Side-chain replacements in a minibinder against a NIPSNAP domain-containing protein

The target is a NIPSNAP domain-containing protein from Bacteroidota.

Target sequence, possibly one domain of the protein: MFIERNVFYLKFGASRAAIQLWKDYLSAAHEFDDQIQARLLTDLSGTGYVLVLELTYPTYAELEPSRCRLTQLPSWREFYQKFIPLCERSERTLYKTEVAY

Starting minibinder, 90 residues: MSEDDRPLTWNGIENRAGFAHAAVLQGMSPRKVNAKFQRLKRRITDPGQRRIVEAYQRRLQGAAHFESPELAREAYRDFRAEFRALRAAR

All structures and binding effects described here are computed, and none has been measured.

1. Carrying Ile44Val, the binder is predicted to bind about as well as the starting design, which remains the incumbent, or best design so far. Position 44 lies in a binder loop, and neither side chain keeps a steady contact with the target. Elsewhere, binder Asn15 comes to rest against target Tyr25, without evident benefit.

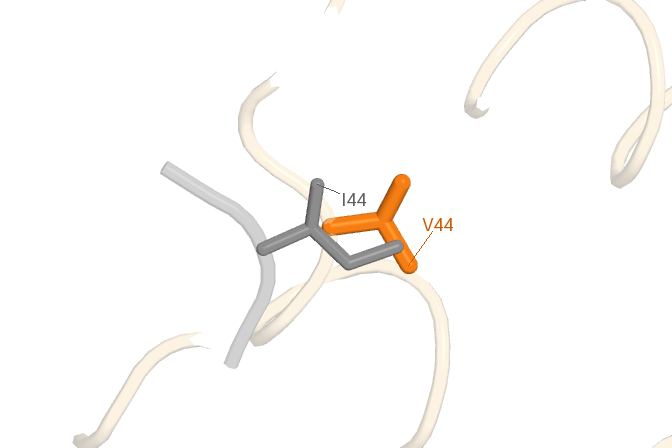
Ile44Val, with no target residue near enough to draw; close-ups show the old side chain in gray, the new one in orange and target residues in blue. Each close-up shows one of several predicted models, with close polar atoms joined by dashes; the description keeps to bonds found in a majority of the models.

2. Ala20Leu is predicted to strengthen binding, and this mutant becomes the incumbent. Alanine at this position in binder helix 1 already lies against target Phe32, and leucine keeps the same partner. The larger aliphatic side chain probably covers more of the aromatic ring, making fuller use of an existing hydrophobic contact.

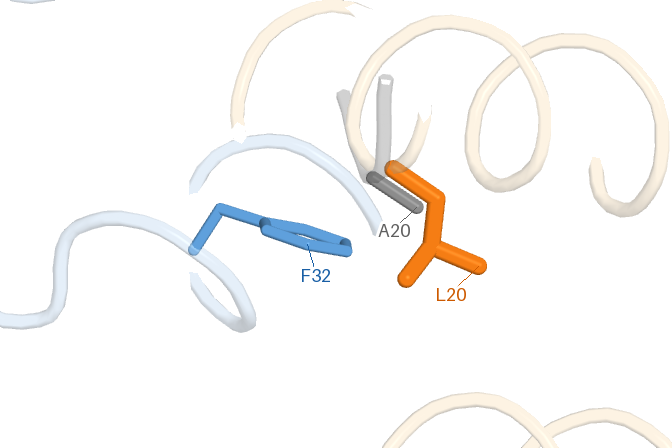
Ala20Leu in the binder, with target Phe32.

3. Against the target, the Asn11Ser mutant is predicted to perform far worse than the incumbent. Asn11, in binder helix 1, rests against target Asp24 and forms a hydrogen bond with target Lys82. With serine, the binder cannot be placed reliably on the target. Serine is also polar, but it may be too short to reach the partners that asparagine does.

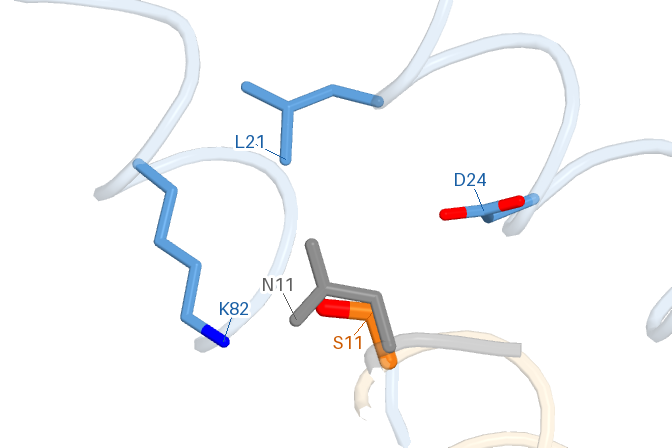
Asn11Ser, with target Leu21, Asp24 and Lys82.

4. Following Gly12His, modelled binding is greatly reduced. Gly12, in binder helix 1, only grazes target Asp24, and the histidine mutant has no well-defined bound arrangement. A glycine with so little contact may mark a place where the two proteins approach too closely to admit an imidazole ring.

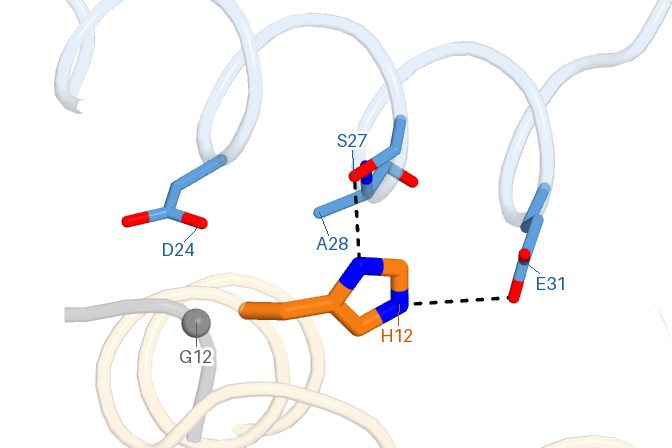
Gly12His, with target Asp24, Ser27, Ala28 and Glu31.

5. Leu20Val gives what is expected to be a poorer binder than the incumbent, so leucine stays. Valine loses the steady contact with target Phe32. Binder Lys36 also loses its contact with that ring and its hydrogen bond to the backbone of target Glu31. Since both alanine and leucine reach Phe32, length alone is an unlikely explanation. Valine branches next to the backbone and may sit awkwardly in this helix.

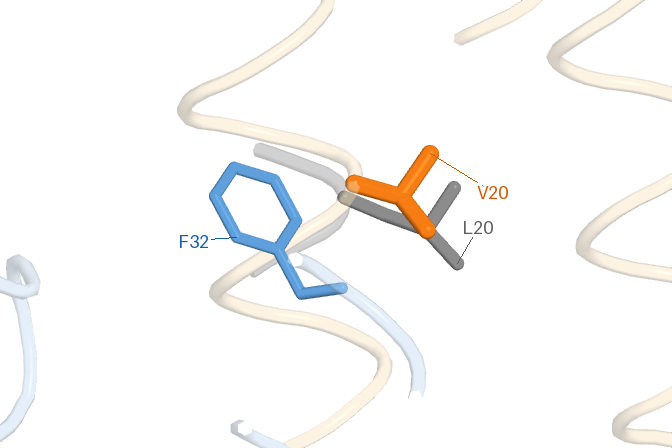
Leu20Val, shown with target Phe32.

6. The complex bearing Thr9Val is predicted to be far looser than that of the incumbent. Thr9, in the loop before binder helix 1, lies against target Gln20 and Asp24 and forms a hydrogen bond with the latter. The valine mutant yields no dependable model of the complex. Valine has nearly the shape of threonine, with a methyl in place of the hydroxyl, which points to the hydrogen bond as the important feature.

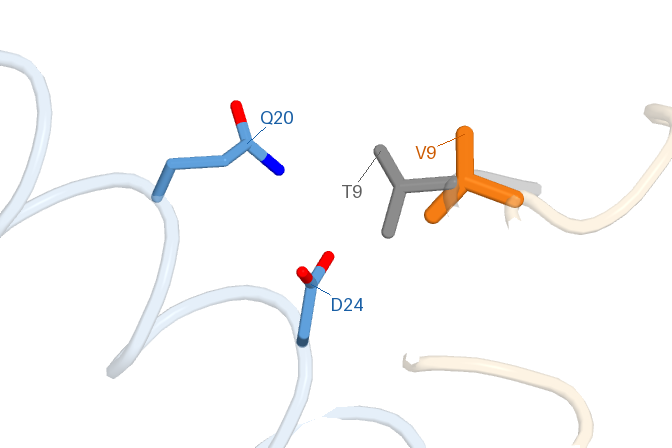
Thr9Val, with target Gln20 and Asp24.

7. Carrying Gly18Ala, the binder is predicted to bind more strongly, and the replacement joins Ala20Leu in the new incumbent. Gly18, in binder helix 1, just brushes target Ser75, while alanine lightly touches both Pro74 and Ser75. Nearby, binder Asn15 gains contact with target Tyr25, and binder Arg16 with target Phe32. The added methyl makes little contact itself, so the gain may come from alanine's greater preference for a helix, which would steady its neighbours.

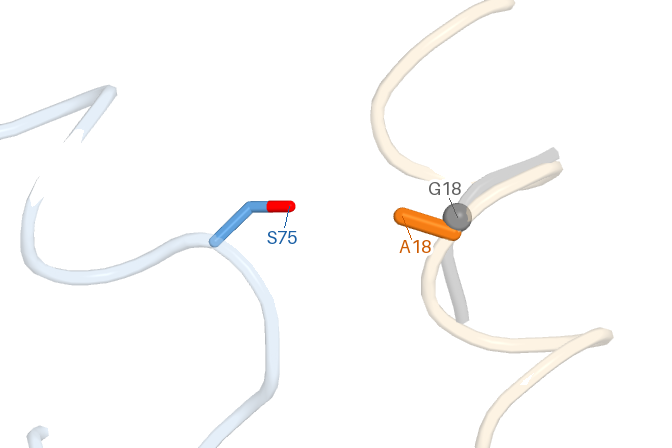
Gly18Ala, with target Ser75.

8. Asn11Asp sharply weakens predicted binding. Asparagine contacts target Asp24 and hydrogen-bonds to target Lys82, whereas aspartate leaves the binder's placement uncertain. A carboxylate might suit the lysine, but it would also bring negative charge beside Asp24. Together with the serine mutant, this suggests that the position needs both the reach and the neutrality of an amide.

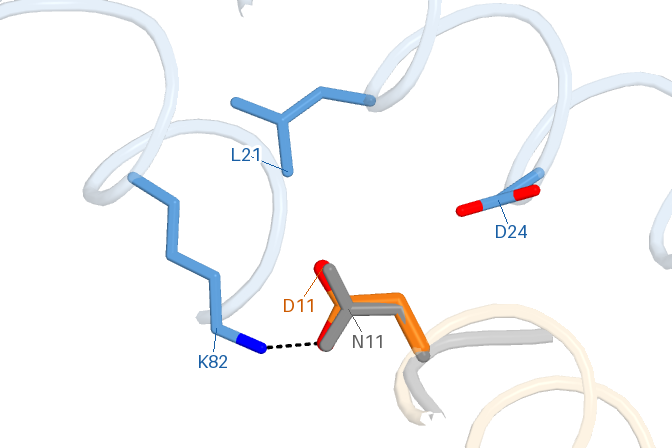
Asn11Asp, with target Leu21, Asp24 and Lys82.

9. Against the target, the Arg80Leu mutant is computed to perform far worse than the incumbent. Arg80, in binder helix 4, forms a salt bridge with target Glu78, while leucine finds no lasting partner. Binder Asn15 also loses contact with target Tyr25, and binder Arg6 ends up near the similarly charged target Lys23. The lost charge pair is the most direct explanation, since a hydrocarbon side chain cannot compensate a carboxylate.

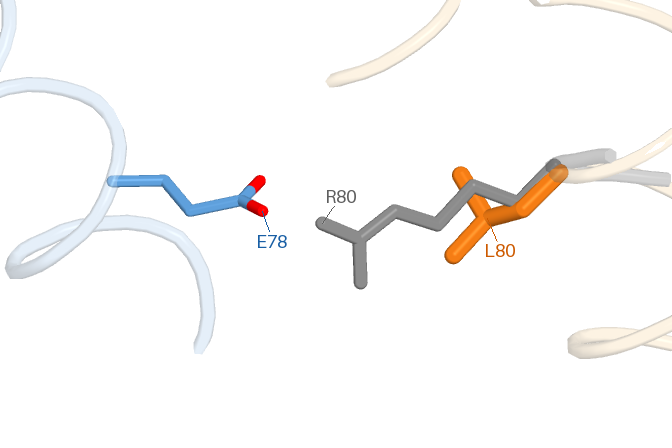
Arg80Leu, with target Glu78.

10. Following Ala18Met, predicted binding falls steeply, and alanine is retained. Its light contacts with target Pro74 and Ser75 give way to a complex that cannot be modelled with confidence. Methionine is also comfortable in helices, so size is the likelier problem. There seems to be room here for a methyl group but not for a long side chain.

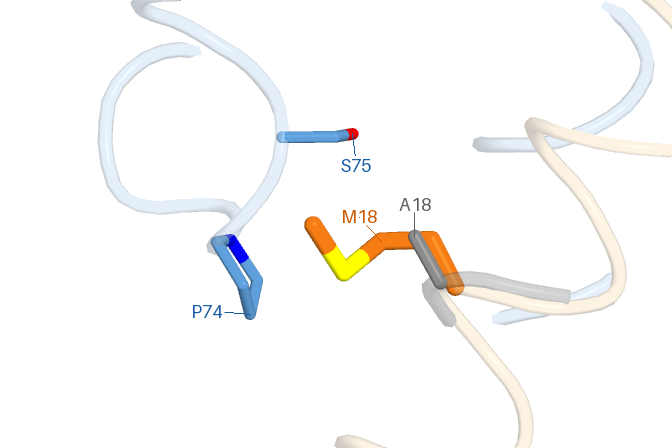
Ala18Met, with target Pro74 and Ser75.

11. With Phe19Val, the prediction is a much poorer binder than the incumbent. Phe19 projects from binder helix 1 into a largely nonpolar patch formed by target Tyr25, Ala28, Ala29, Phe32, Leu73 and Pro74. No trustworthy bound structure emerges with valine. Hydrophobic character alone appears insufficient, probably because a small branched side chain cannot span the target's helix and neighbouring loop as the ring does.

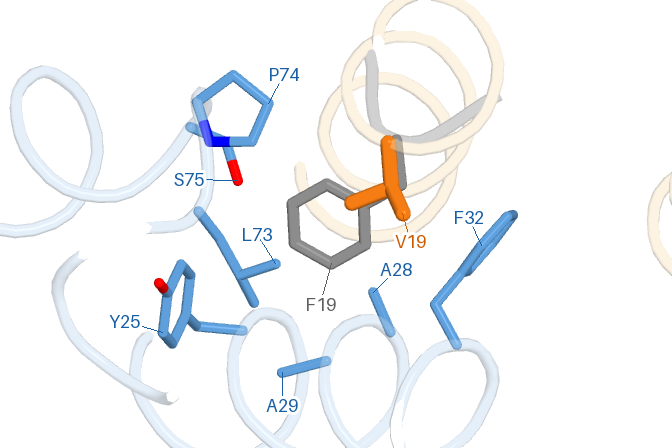
Phe19Val, with target Tyr25, Ala28, Ala29, Phe32, Leu73, Pro74 and Ser75.

12. The complex bearing Ala22Asp is expected to be much looser than that of the incumbent. Ala22, in binder helix 1, sits against target Pro74, and the aspartate mutant has no settled position on the target. Pressing a carboxylate against the nonpolar proline ring would presumably strip it of water without supplying a polar partner.

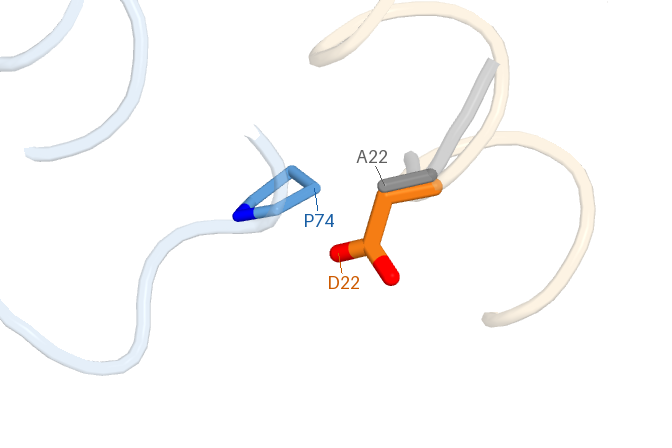
Ala22Asp, with target Pro74.

13. Carrying Asn15Ala, the binder is predicted to bind more weakly than the incumbent. Asn15, in binder helix 1, hydrogen-bonds to the backbone of target Asp24 and lies against target Tyr25. Alanine does neither and only skims target Ala28 and Ser75, while binder Arg16 loses contact with target Phe32. The smaller side chain seems to give up useful interactions and leave the space underfilled.

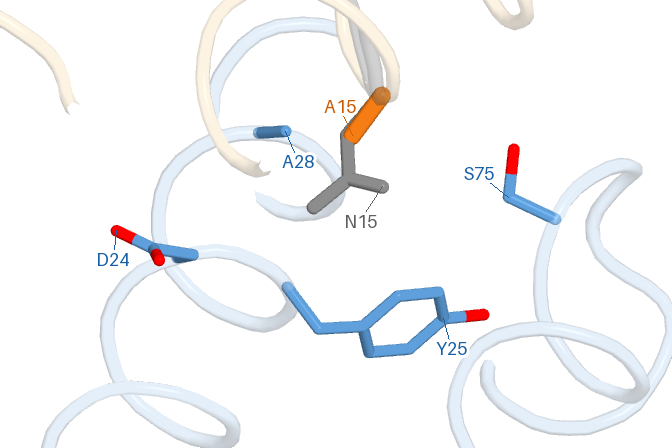
Asn15Ala, with target Asp24, Tyr25, Ala28 and Ser75.

14. Arg43Leu weakens modelled binding. In the incumbent, Arg43 of binder helix 2 forms a salt bridge with target Glu31, whereas leucine makes no stable contact. Binder Arg16 also loses its salt bridge to Glu31 and its hydrogen bond to target Ser27, and binder Asn15 parts from target Tyr25. Binder Lys36 gains a salt bridge to Glu31, but this apparently does not make up for the disturbed polar network.

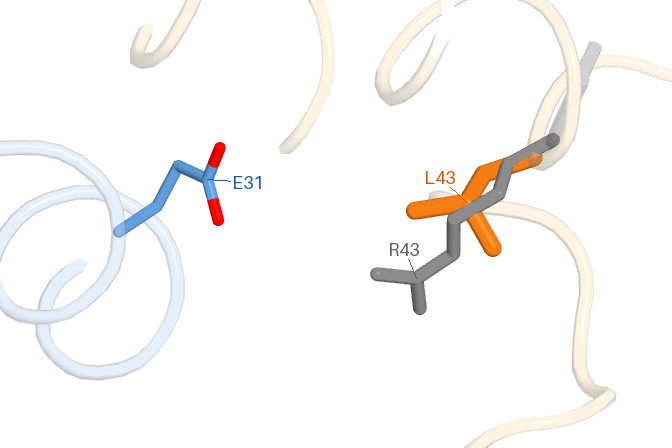
Arg43Leu, with target Glu31.

15. Against the target, the Lys36Val mutant is predicted to fare far worse than the incumbent. Lys36, in binder helix 2, lies against target Phe32 and hydrogen-bonds to the backbone of target Glu31. Valine keeps the contact with the ring but loses the hydrogen bond. Contacts of binder Arg39 with target Glu31 and of binder Asn15 with target Tyr25 also disappear. Lysine probably suits this site because it combines a long hydrocarbon stem with a polar tip.

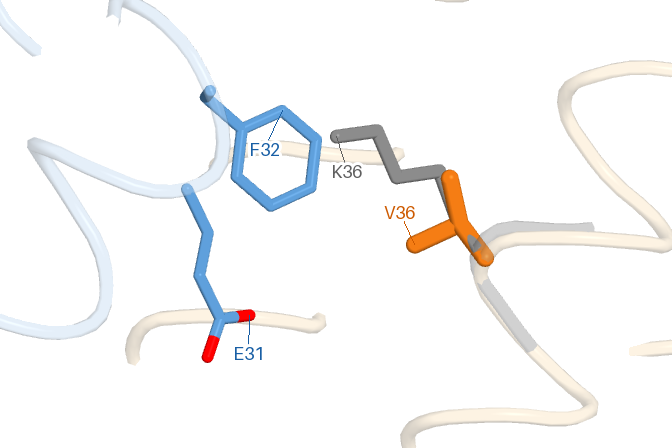
Lys36Val, with target Glu31 and Phe32.

16. Following Asn15Phe, predicted binding is greatly enhanced, and this mutant becomes the incumbent. Asparagine's hydrogen bond to the backbone of target Asp24 is lost, as is the contact of binder Arg16 with target Phe32. In exchange, the new ring lies against target Leu21, Asp24, Tyr25 and Phe79. Burial of this largely hydrophobic surface probably outweighs the hydrogen bond. That reading also fits the alanine mutant, which gives up the same bond with almost nothing in return.

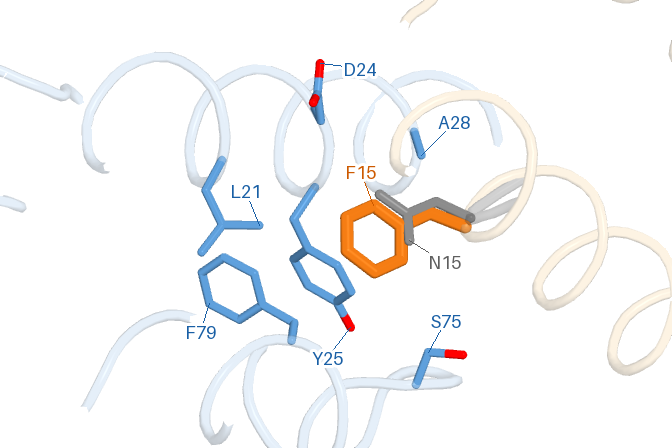
Asn15Phe, with target Leu21, Asp24, Tyr25, Ala28, Ser75 and Phe79.

17. Ala23Gly gives a binder predicted to be on par with the incumbent, and the replacement is not kept. Ala23, in binder helix 1, touches target Phe32, while glycine has no persistent contact. Binder Arg16 regains contact with the same ring, which may offset the loss, or the methyl may simply contribute little.

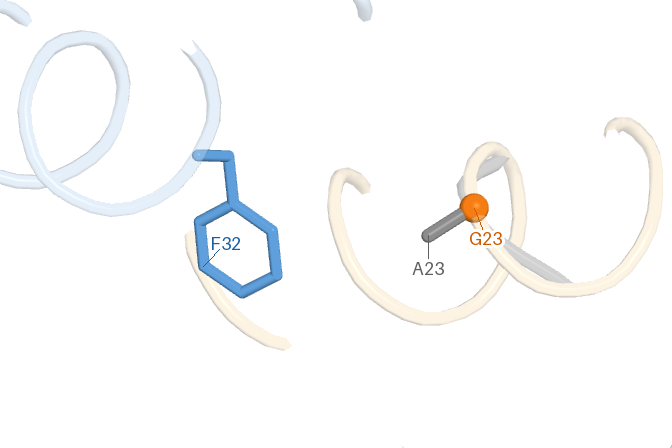
Ala23Gly, with target Phe32.

The best design overall carries Asn15Phe + Gly18Ala + Ala20Leu, all in binder helix 1. It is predicted to bind far better than the starting design, and its interface is modelled with confidence.

Final sequence: MSEDDRPLTWNGIEFRAAFLHAAVLQGMSPRKVNAKFQRLKRRITDPGQRRIVEAYQRRLQGAAHFESPELAREAYRDFRAEFRALRAAR

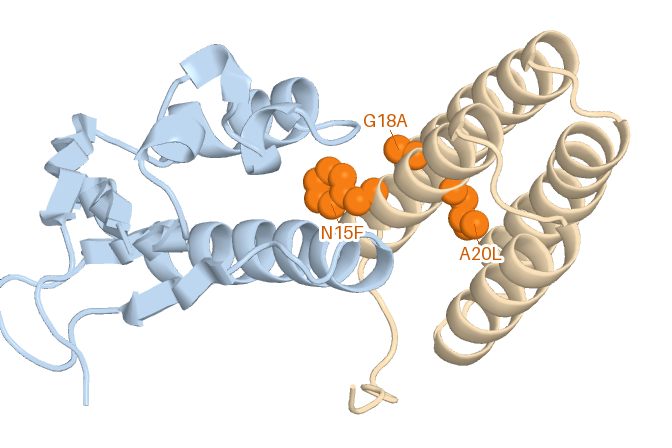
The whole final complex, with the target in pale blue, the binder in pale orange and the side chains that differ from the start as orange spheres.

Against this target, the predictions favor a binder helix that presents large hydrophobic side chains at positions 15, 19 and 20. Binder Phe15 covers the patch around target Leu21, Tyr25 and Phe79, binder Phe19 spans the surface from target Tyr25 and Phe32 to Leu73 and Pro74, and binder Leu20 lies against target Phe32. Small residues are favored beside them, with glycine at binder position 12 and alanine at 18 and 22.

Around this core, the predictions favor retaining the binder's polar groups: the Thr9 hydroxyl for target Asp24, Lys36 for the backbone of target Glu31, and Arg80 for target Glu78. Binder Asn11 and Arg43 are also preferred to the replacements tried, although neither shows a steady contact in the final model. That model has further salt bridges from binder Arg16 and Arg39 to target Glu31 and from binder Arg84 to target Glu78, but no mutant replaces these arginines.

The changes to avoid in the binder, by these predictions, are added bulk at 12 or 18, aspartate at 11 or 22, a smaller side chain at 11, 15 or 19, valine at 20, and aliphatic residues in place of the polar ones at 9, 36, 43 and 80.